Substitutions in a minibinder against a Deinococcus CheW-like protein

The target is a CheW-like domain-containing protein from Deinococcus, and the sequence shown may be just one domain of it. Its site combines strands, neighbouring loops and a stretch near the C-terminus.

Target sequence: MTRLERRAARLAAPLDAQRPPVNALLLRVAGEEYAAPLAQLLEILPANLTALPRTAPHVAGLQVVRGELLGVLRADVLLTGRAHPPPRPGRVLVTAAGAGTCGLLVDDATDLVWVDDQLQPAPFHSPGVSGLTAAGLAVLDLHRLLHALPAPWRPAP

The binder is a 64-residue minibinder with three helices.

Starting sequence: MKKLSEKEQILEAFRIILETIEDKKFKKGFKKFWDQGPEFTTLSEFIEWLKEIKKILDKGEFEN

The two are predicted to dock like this:
Amino acid sequence: MTRLERRAARLAAPLDAQRPPVNALLLRVAGEEYAAPLAQLLEILPANLTALPRTAPHVAGLQVVRGELLGVLRADVLLTGRAHPPPRPGRVLVTAAGAGTCGLLVDDATDLVWVDDQLQPAPFHSPGVSGLTAAGLAVLDLHRLLHALPAPWRPAP
Amino acid sequence: MKKLSEKEQILEAFRIILETIEDKKFKKGFKKFWDQGPEFTTLSEFIEWLKEIKKILDKGEFEN
């Protein structure tokens, strides 16, 4: 069976019959794995940042996306409290932030996975983490993570 | 779904950047460069200006 015939067969089958559903993005930040809910993601971009002059540690830079400016924050700082060696090249996760959008710089976006709604409690004082899977994978709430920030990226209500 | 003009985006970006600068001396220097800078009309002009301001600030020319 040719490569084209295999692709055509997959596209013709019902999506739910081909693979398990997925609801989250598997990603890496500062050497650790996390899952981010797909429902909170607008898109995933290769990082292409313009650095800013001497801003707060959590600010990664600006990225131009389809003729618009996107402010981008560092996931490593938000999750761990400190900067780590920058990713090369890294990925930018685009999510809603207040009335607009914000980018979140992560080291990599590696796979799509299914995450069960029944999460174990996260370690205490872990803002932006909804909980852990049974396997110990931390699941993010990007809106909570951004809500904990000081101005000027306004948190969602 | 309101789309901001390029000028509106530049003004919002300036406000956000200014608010995220923690060092008061650098904040004042960045605002001074903005006040003395050109009237930006495109994102490209603003991005190039930011790169130049970063070079100047990295050299410490605004520290007093």

All structures and binding outcomes here are computed, not measured. Each mutant is compared with the parent sequence, the best design up to that point, which changes only when a substitution is explicitly kept.

1. Binder Lys51, in helix 3, rests against target Thr50. What happens on changing lysine 51 to tryptophan? Result: The substitution is predicted to be harmful, and the mutant cannot be placed reliably on the target. A rigid, bulky ring may fit poorly where a flexible chain lay.

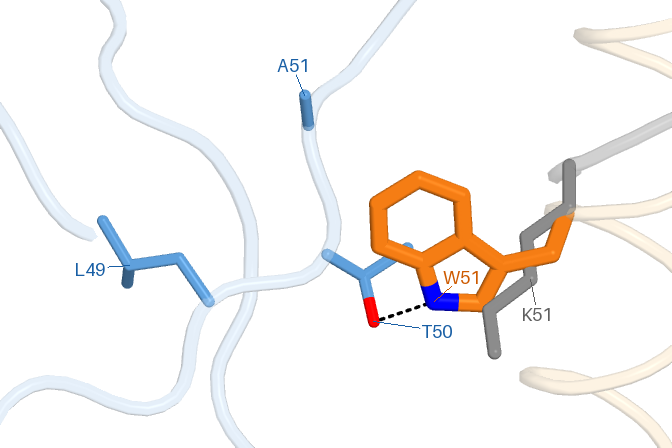
Lysine 51 to tryptophan near target Leu49, Thr50 and Ala51, with the old side chain gray, the new one orange and target residues blue. Only one of the repeated predictions is pictured each time, with dashes for its possible hydrogen bonds; the text follows the consensus of the predictions, so the two can differ.

2. In helix 1, binder Ile16 touches target Trp153. What is the effect of isoleucine 16 to tryptophan? Result: This is predicted to be very helpful, and it is kept. The new ring retains Trp153, reaches target Val59, Leu62, Gly71 and Leu73, and hydrogen bonds to the backbone of Ala151. It probably fills a hydrophobic pocket too deep for isoleucine, while its ring NH supplies a polar anchor.

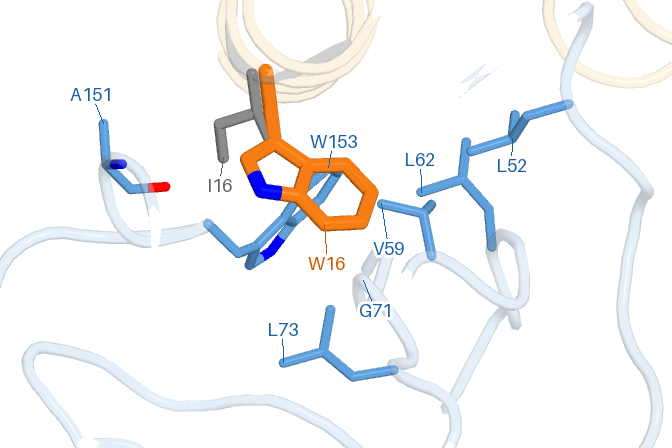
Isoleucine 16 to tryptophan among target Val59, Leu62, Gly71, Leu73, Ala151 and Trp153.

3. Binder Ile47, in helix 3, lies against target Thr50 and Val64. How does isoleucine 47 to aspartate fare? Result: The mutant is predicted to suffer great harm. Aspartate touches and hydrogen bonds to Thr50 but loses Val64. Elsewhere, binder Asp58 gains a salt bridge with target Arg54, and binder Trp16 loses its bond to Ala151. The new polar contacts apparently cannot pay for putting a charge on a largely nonpolar patch.

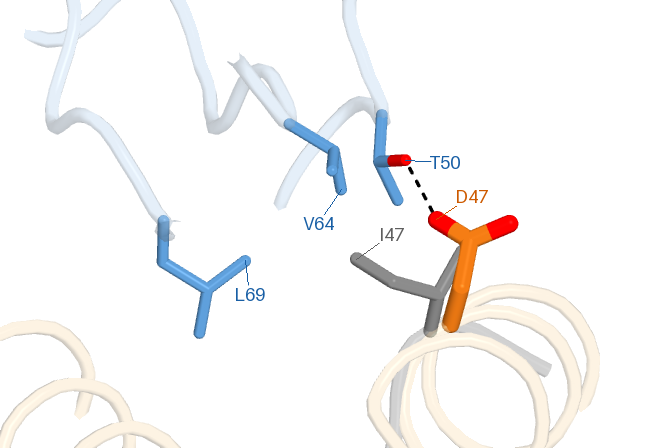
Isoleucine 47 to aspartate beside target Thr50, Val64 and Leu69.

4. Binder Trp16 sits among target Val59, Leu62, Gly71, Leu73 and Trp153 and bonds to Ala151. What follows from tryptophan 16 to leucine? Result: It is predicted to be very harmful. Leucine reaches only target Pro152 and Trp153, with no hydrogen bond. Binder Thr20 picks up Pro152, but binder Ala13, Ile21 and Leu50 lose contacts. Like isoleucine, leucine seems too small for the pocket, so hydrophobicity alone is not enough.

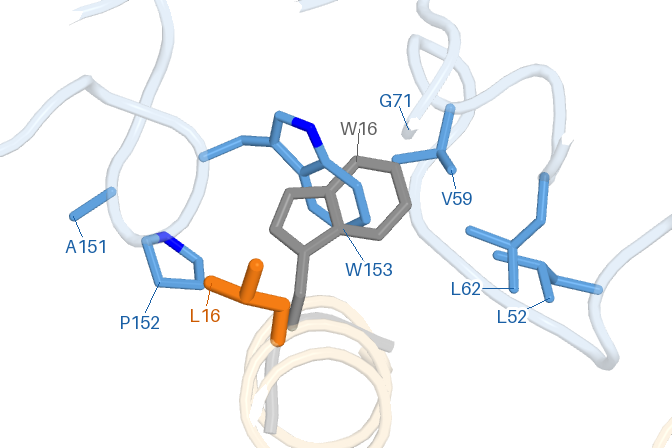
Tryptophan 16 to leucine with target Val59, Leu62, Ala151, Pro152 and Trp153.

5. Binder Leu50, in helix 3, contacts target Thr50 and Leu52. What does leucine 50 to glycine do? Result: Severe harm is predicted, and no dependable binding arrangement emerges. Glycine removes the nonpolar side chain and may also loosen the helix.

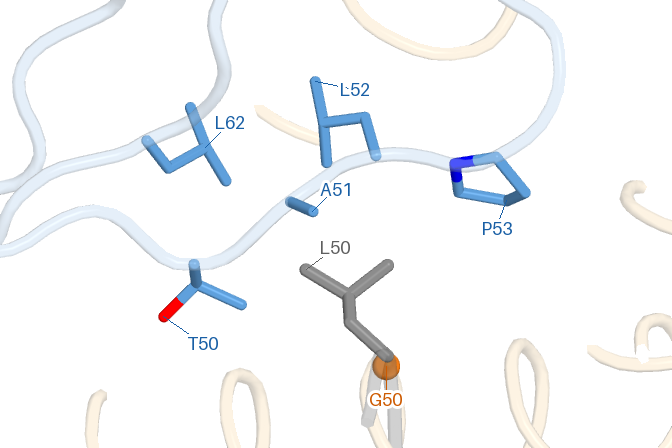
Leucine 50 to glycine near target Thr50, Leu52 and Leu62.

6. The parent sequence still has Leu50 against target Thr50 and Leu52. What about leucine 50 to alanine? Result: This too is predicted to be very harmful, with the binder's placement uncertain. Alanine suits helices well, so the lost hydrophobic bulk is the likelier explanation for both mutants.

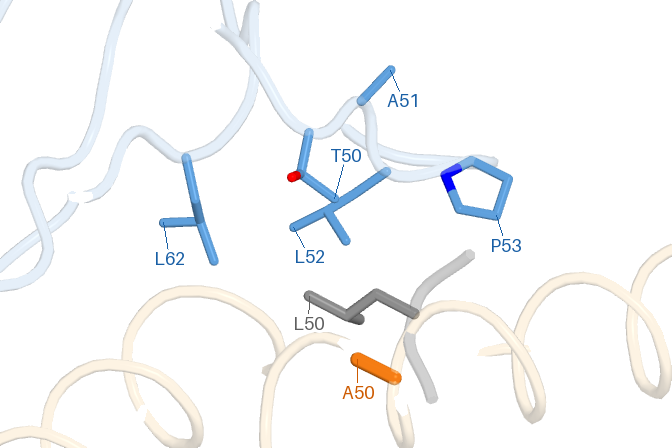
Leucine 50 to alanine near target Thr50, Leu52 and Leu62.

7. Binder Thr20, at the end of helix 1, touches target Thr55 and Val59, and its backbone hydrogen bonds to that of Ala56. How does threonine 20 to asparagine compare? Result: The substitution is predicted to be helpful and joins the parent sequence. Asparagine preserves those contacts and adds a hydrogen bond to target His58, although binder Ile21 loses Thr55. The amide probably reaches a polar partner that the shorter threonine cannot.

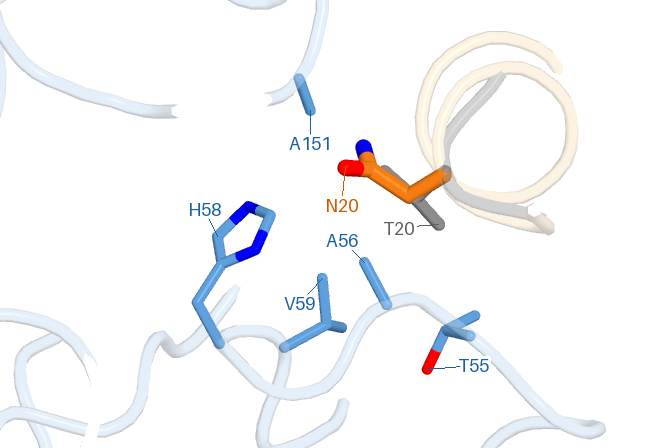
Threonine 20 to asparagine beside target Thr55, Ala56, His58 and Val59.

8. In the current parent sequence, Ile47 rests on target Thr50. What is expected of isoleucine 47 to valine? Result: It is predicted to be harmless, but brings no gain and is not kept. Valine still meets Thr50, suggesting that a slightly smaller branched, nonpolar side chain is sufficient.

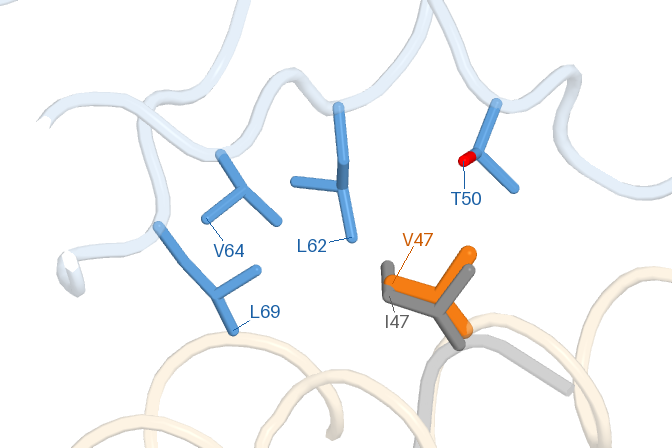
Isoleucine 47 to valine near target Thr50, Val64 and Leu69.

9. Binder Leu43, in helix 3, covers target Gly67, Glu68 and Leu69. What comes of leucine 43 to glutamate? Result: The change is predicted to be highly harmful, leaving no trustworthy model of the complex. Glutamate likely gives up hydrophobic contact with Leu69 while bringing a like charge close to Glu68.

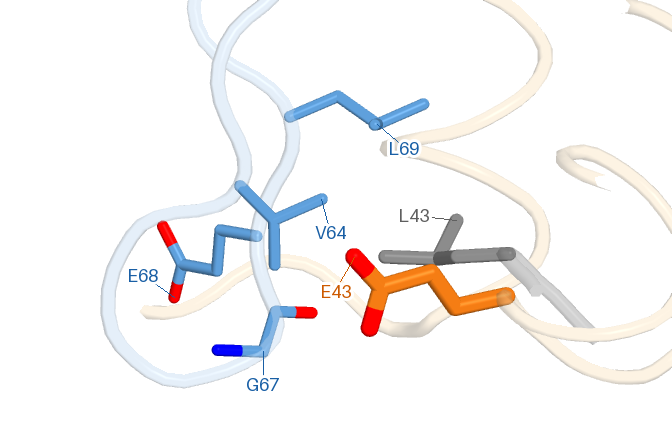
Leucine 43 to glutamate by target Gly67, Glu68 and Leu69.

10. Binder Lys54, in helix 3, runs along target Ala51, Leu52 and Pro53. What is the outcome of lysine 54 to leucine? Result: The mutant is predicted to be level with the parent sequence. Leucine keeps Leu52 and Pro53 but not Ala51. Binder Glu22 gains contact with target Thr55 and a backbone hydrogen bond to Arg54, while binder Ile47 and Leu57 lose contacts. Lysine's carbon chain may matter more here than its charge.

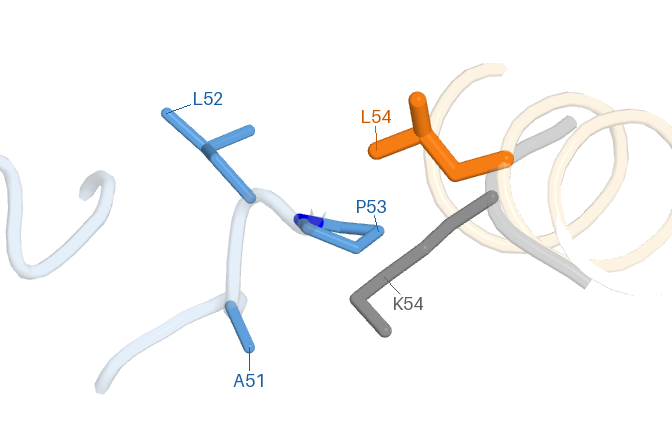
Lysine 54 to leucine alongside target Ala51, Leu52 and Pro53.

11. Binder Ile21, in the loop after helix 1, only grazes target Pro53, Arg54 and Thr55. How does isoleucine 21 to valine turn out? Result: The small change is predicted to be very harmful. Valine brushes the same residues, so the contacts do not explain it. Isoleucine may help hold the binder's own loop in shape.

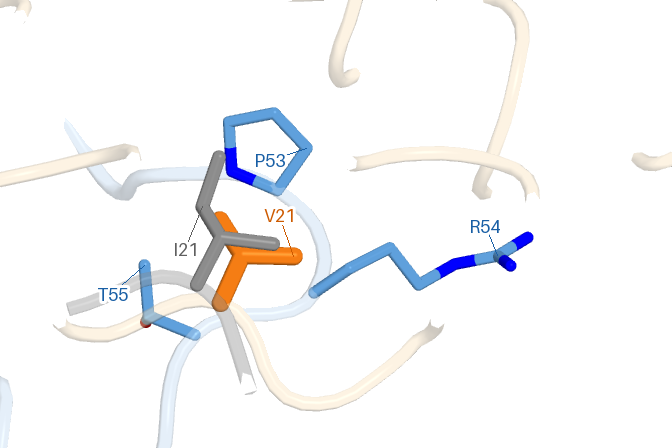
Isoleucine 21 to valine near target Pro53, Arg54 and Thr55.

12. Binder Ile47 sits against target Thr50. What happens with isoleucine 47 to serine? Result: A large harmful effect is predicted. Serine hardly reaches Thr50, although binder Ala13 gains target Leu62. Taken with aspartate and valine, this suggests that the position needs some nonpolar bulk.

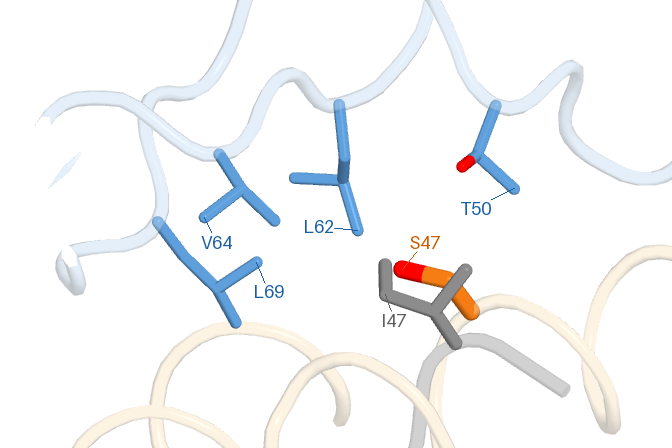
Isoleucine 47 to serine near target Thr50, Val64 and Leu69.

13. Binder Ala13, in helix 1, makes only light contact with target Leu69. What does alanine 13 to glutamate do? Result: It is predicted to be very harmful, and the mutant finds no reliable position on the target. A long, charged side chain probably has neither room nor a partner in this nonpolar part of the interface.

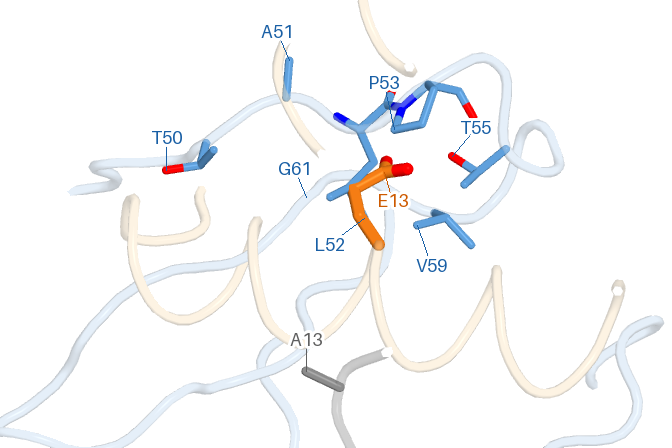
Alanine 13 to glutamate, overlaid on the parent's pose, with target Thr50, Leu52, Val59 and Gly61.

14. Binder Ile21 lightly brushes target Pro53, Arg54 and Thr55. What is the effect of isoleucine 21 to glutamate? Result: The substitution is predicted to do great harm. Glutamate touches Thr55 and hydrogen bonds to its backbone, and binder Leu4 gains target Ala156. However, binder Asn20 loses its backbone bond to target Ala56, and binder Glu22 loses contact with that residue. As with valine, a disturbed loop is a plausible cause.

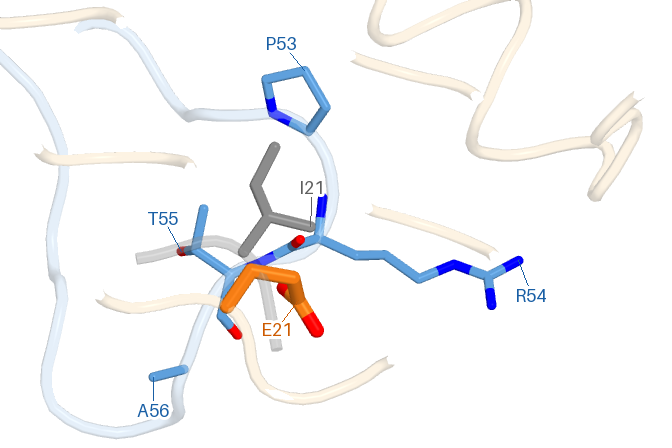
Isoleucine 21 to glutamate beside target Pro53, Arg54, Thr55 and Ala56.

15. Binder Gly29, in helix 2, has no consistent contact with the target. How does glycine 29 to isoleucine fare? Result: This is predicted to be helpful and is carried forward. Isoleucine makes no consistent target contact either, but binder Ile21 now settles against target Arg54. The benefit is presumably indirect, perhaps from a steadier helix or a better filled binder core.

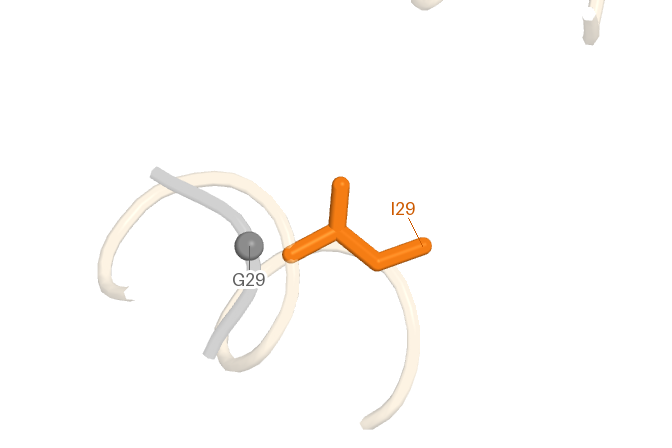
Glycine 29 to isoleucine, with no target residue close enough to be drawn.

16. Binder Ile21 now lies against target Arg54 and Thr55. What follows from isoleucine 21 to threonine? Result: The mutant is predicted to be harmed. Threonine only skims those residues. Binder Asn20 loses target Thr55, and binder Phe30 and Lys54 lose target Pro53, though binder Phe26 gains it. All the replacements at this position fit the idea that the loop needs isoleucine's full nonpolar bulk.

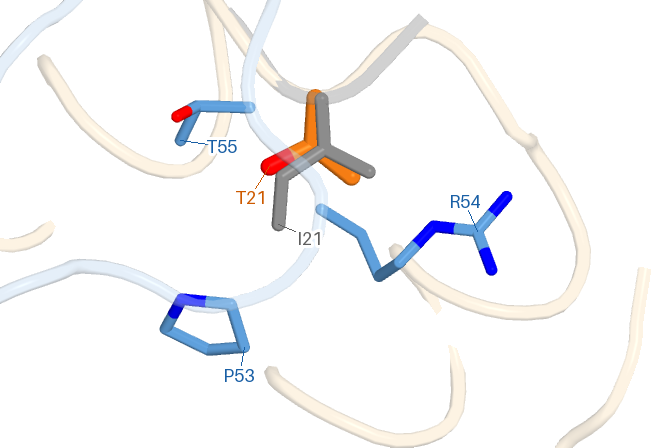
Isoleucine 21 to threonine near target Pro53, Arg54 and Thr55.

17. Binder Ile53, in helix 3, makes marginal contact with target Pro53. What is expected of isoleucine 53 to leucine? Result: It is predicted to be harmful. Leucine has no lasting target contact, binder Asn20 loses its bond to target His58, and binder Ile21 loses target Arg54. Binder Lys3 and Phe26 gain target Glu68 and Pro53, respectively. Different branching may shift the binder's core and, with it, the interface.

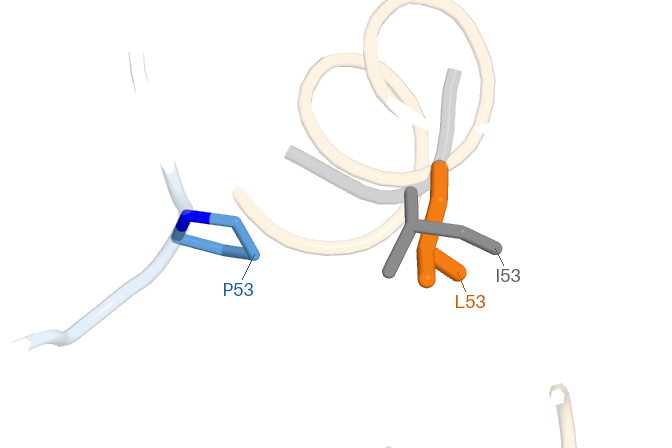
Isoleucine 53 to leucine near target Pro53.

18. Binder Glu19, in helix 1, just grazes target Ala151. What comes of glutamate 19 to lysine? Result: The charge reversal is predicted to be harmless, with no benefit, and is not kept. Lysine brushes target Pro152, and binder Ala13 loses target Trp153. This position probably faces enough solvent to accept either charge.

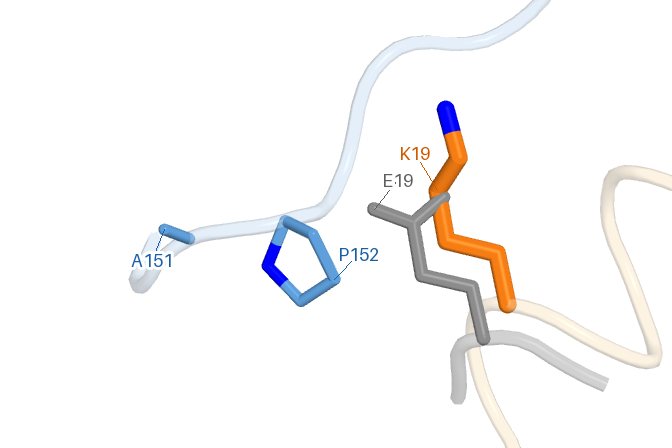
Glutamate 19 to lysine beside target Ala151 and Pro152.

19. Binder Glu12, in helix 1, has faint contact with target Arg154. How does glutamate 12 to valine compare? Result: The effect is predicted to be neutral, so the parent sequence stands. Valine meets target Trp153 and binder Ala13 gains target Leu62, but binder Asn20 loses its bond to target His58. The gains and the loss may cancel.

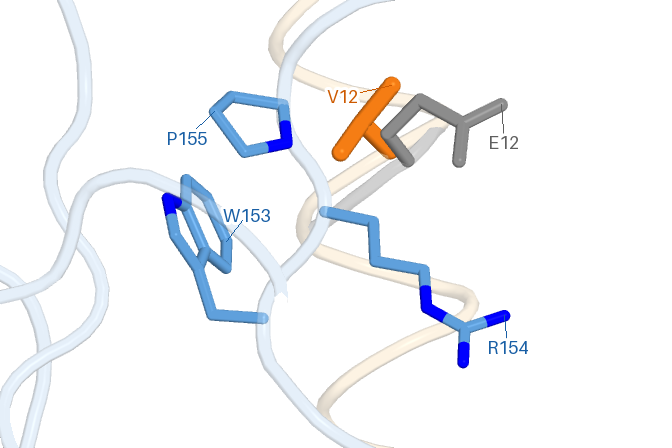
Glutamate 12 to valine near target Trp153, Arg154 and Pro155.

The best design combines isoleucine 16 to tryptophan, threonine 20 to asparagine and glycine 29 to isoleucine. It is predicted to be much better than the start, and its interface is modelled with confidence.

Final sequence: MKKLSEKEQILEAFRWILENIEDKKFKKIFKKFWDQGPEFTTLSEFIEWLKEIKKILDKGEFEN

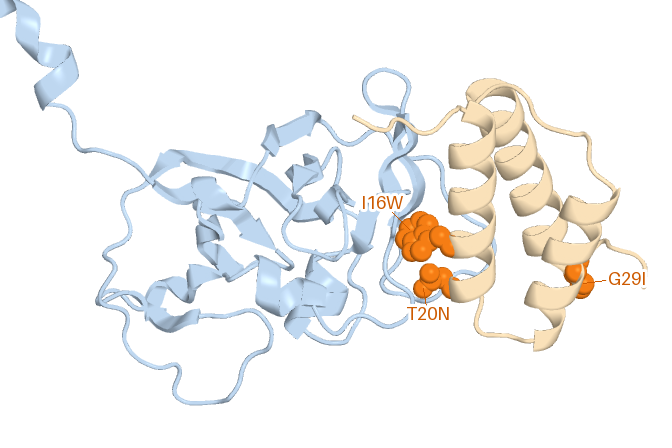
The final complex, with the target pale blue, the binder pale orange and the side chains that differ from the start as orange spheres.

Against this target, the predictions favor tryptophan at binder position 16, filling the pocket of target Val59, Leu62, Gly71, Leu73 and Trp153 and bonding to the backbone of Ala151. They favor asparagine at binder position 20, which in the final model hydrogen bonds to target His58 and the backbones of Ala56 and Ala151. Along helix 3 they favor a nonpolar face, with Leu43 over target Leu69, isoleucine or valine at 47 against target Thr50, and Leu50 against target Leu52. Isoleucine is preferred at binder positions 21, 29 and 53, probably to support the binder's shape, while positions 12, 19 and 54 tolerate the changes tried.

The predictions argue against acidic residues at binder positions 13, 21, 43 and 47, smaller side chains at 16, 21 and 50, serine at 47 and tryptophan at 51. In these models, a new hydrogen bond is favored when it adds to the existing fit, and disfavored when it comes at the cost of nonpolar bulk.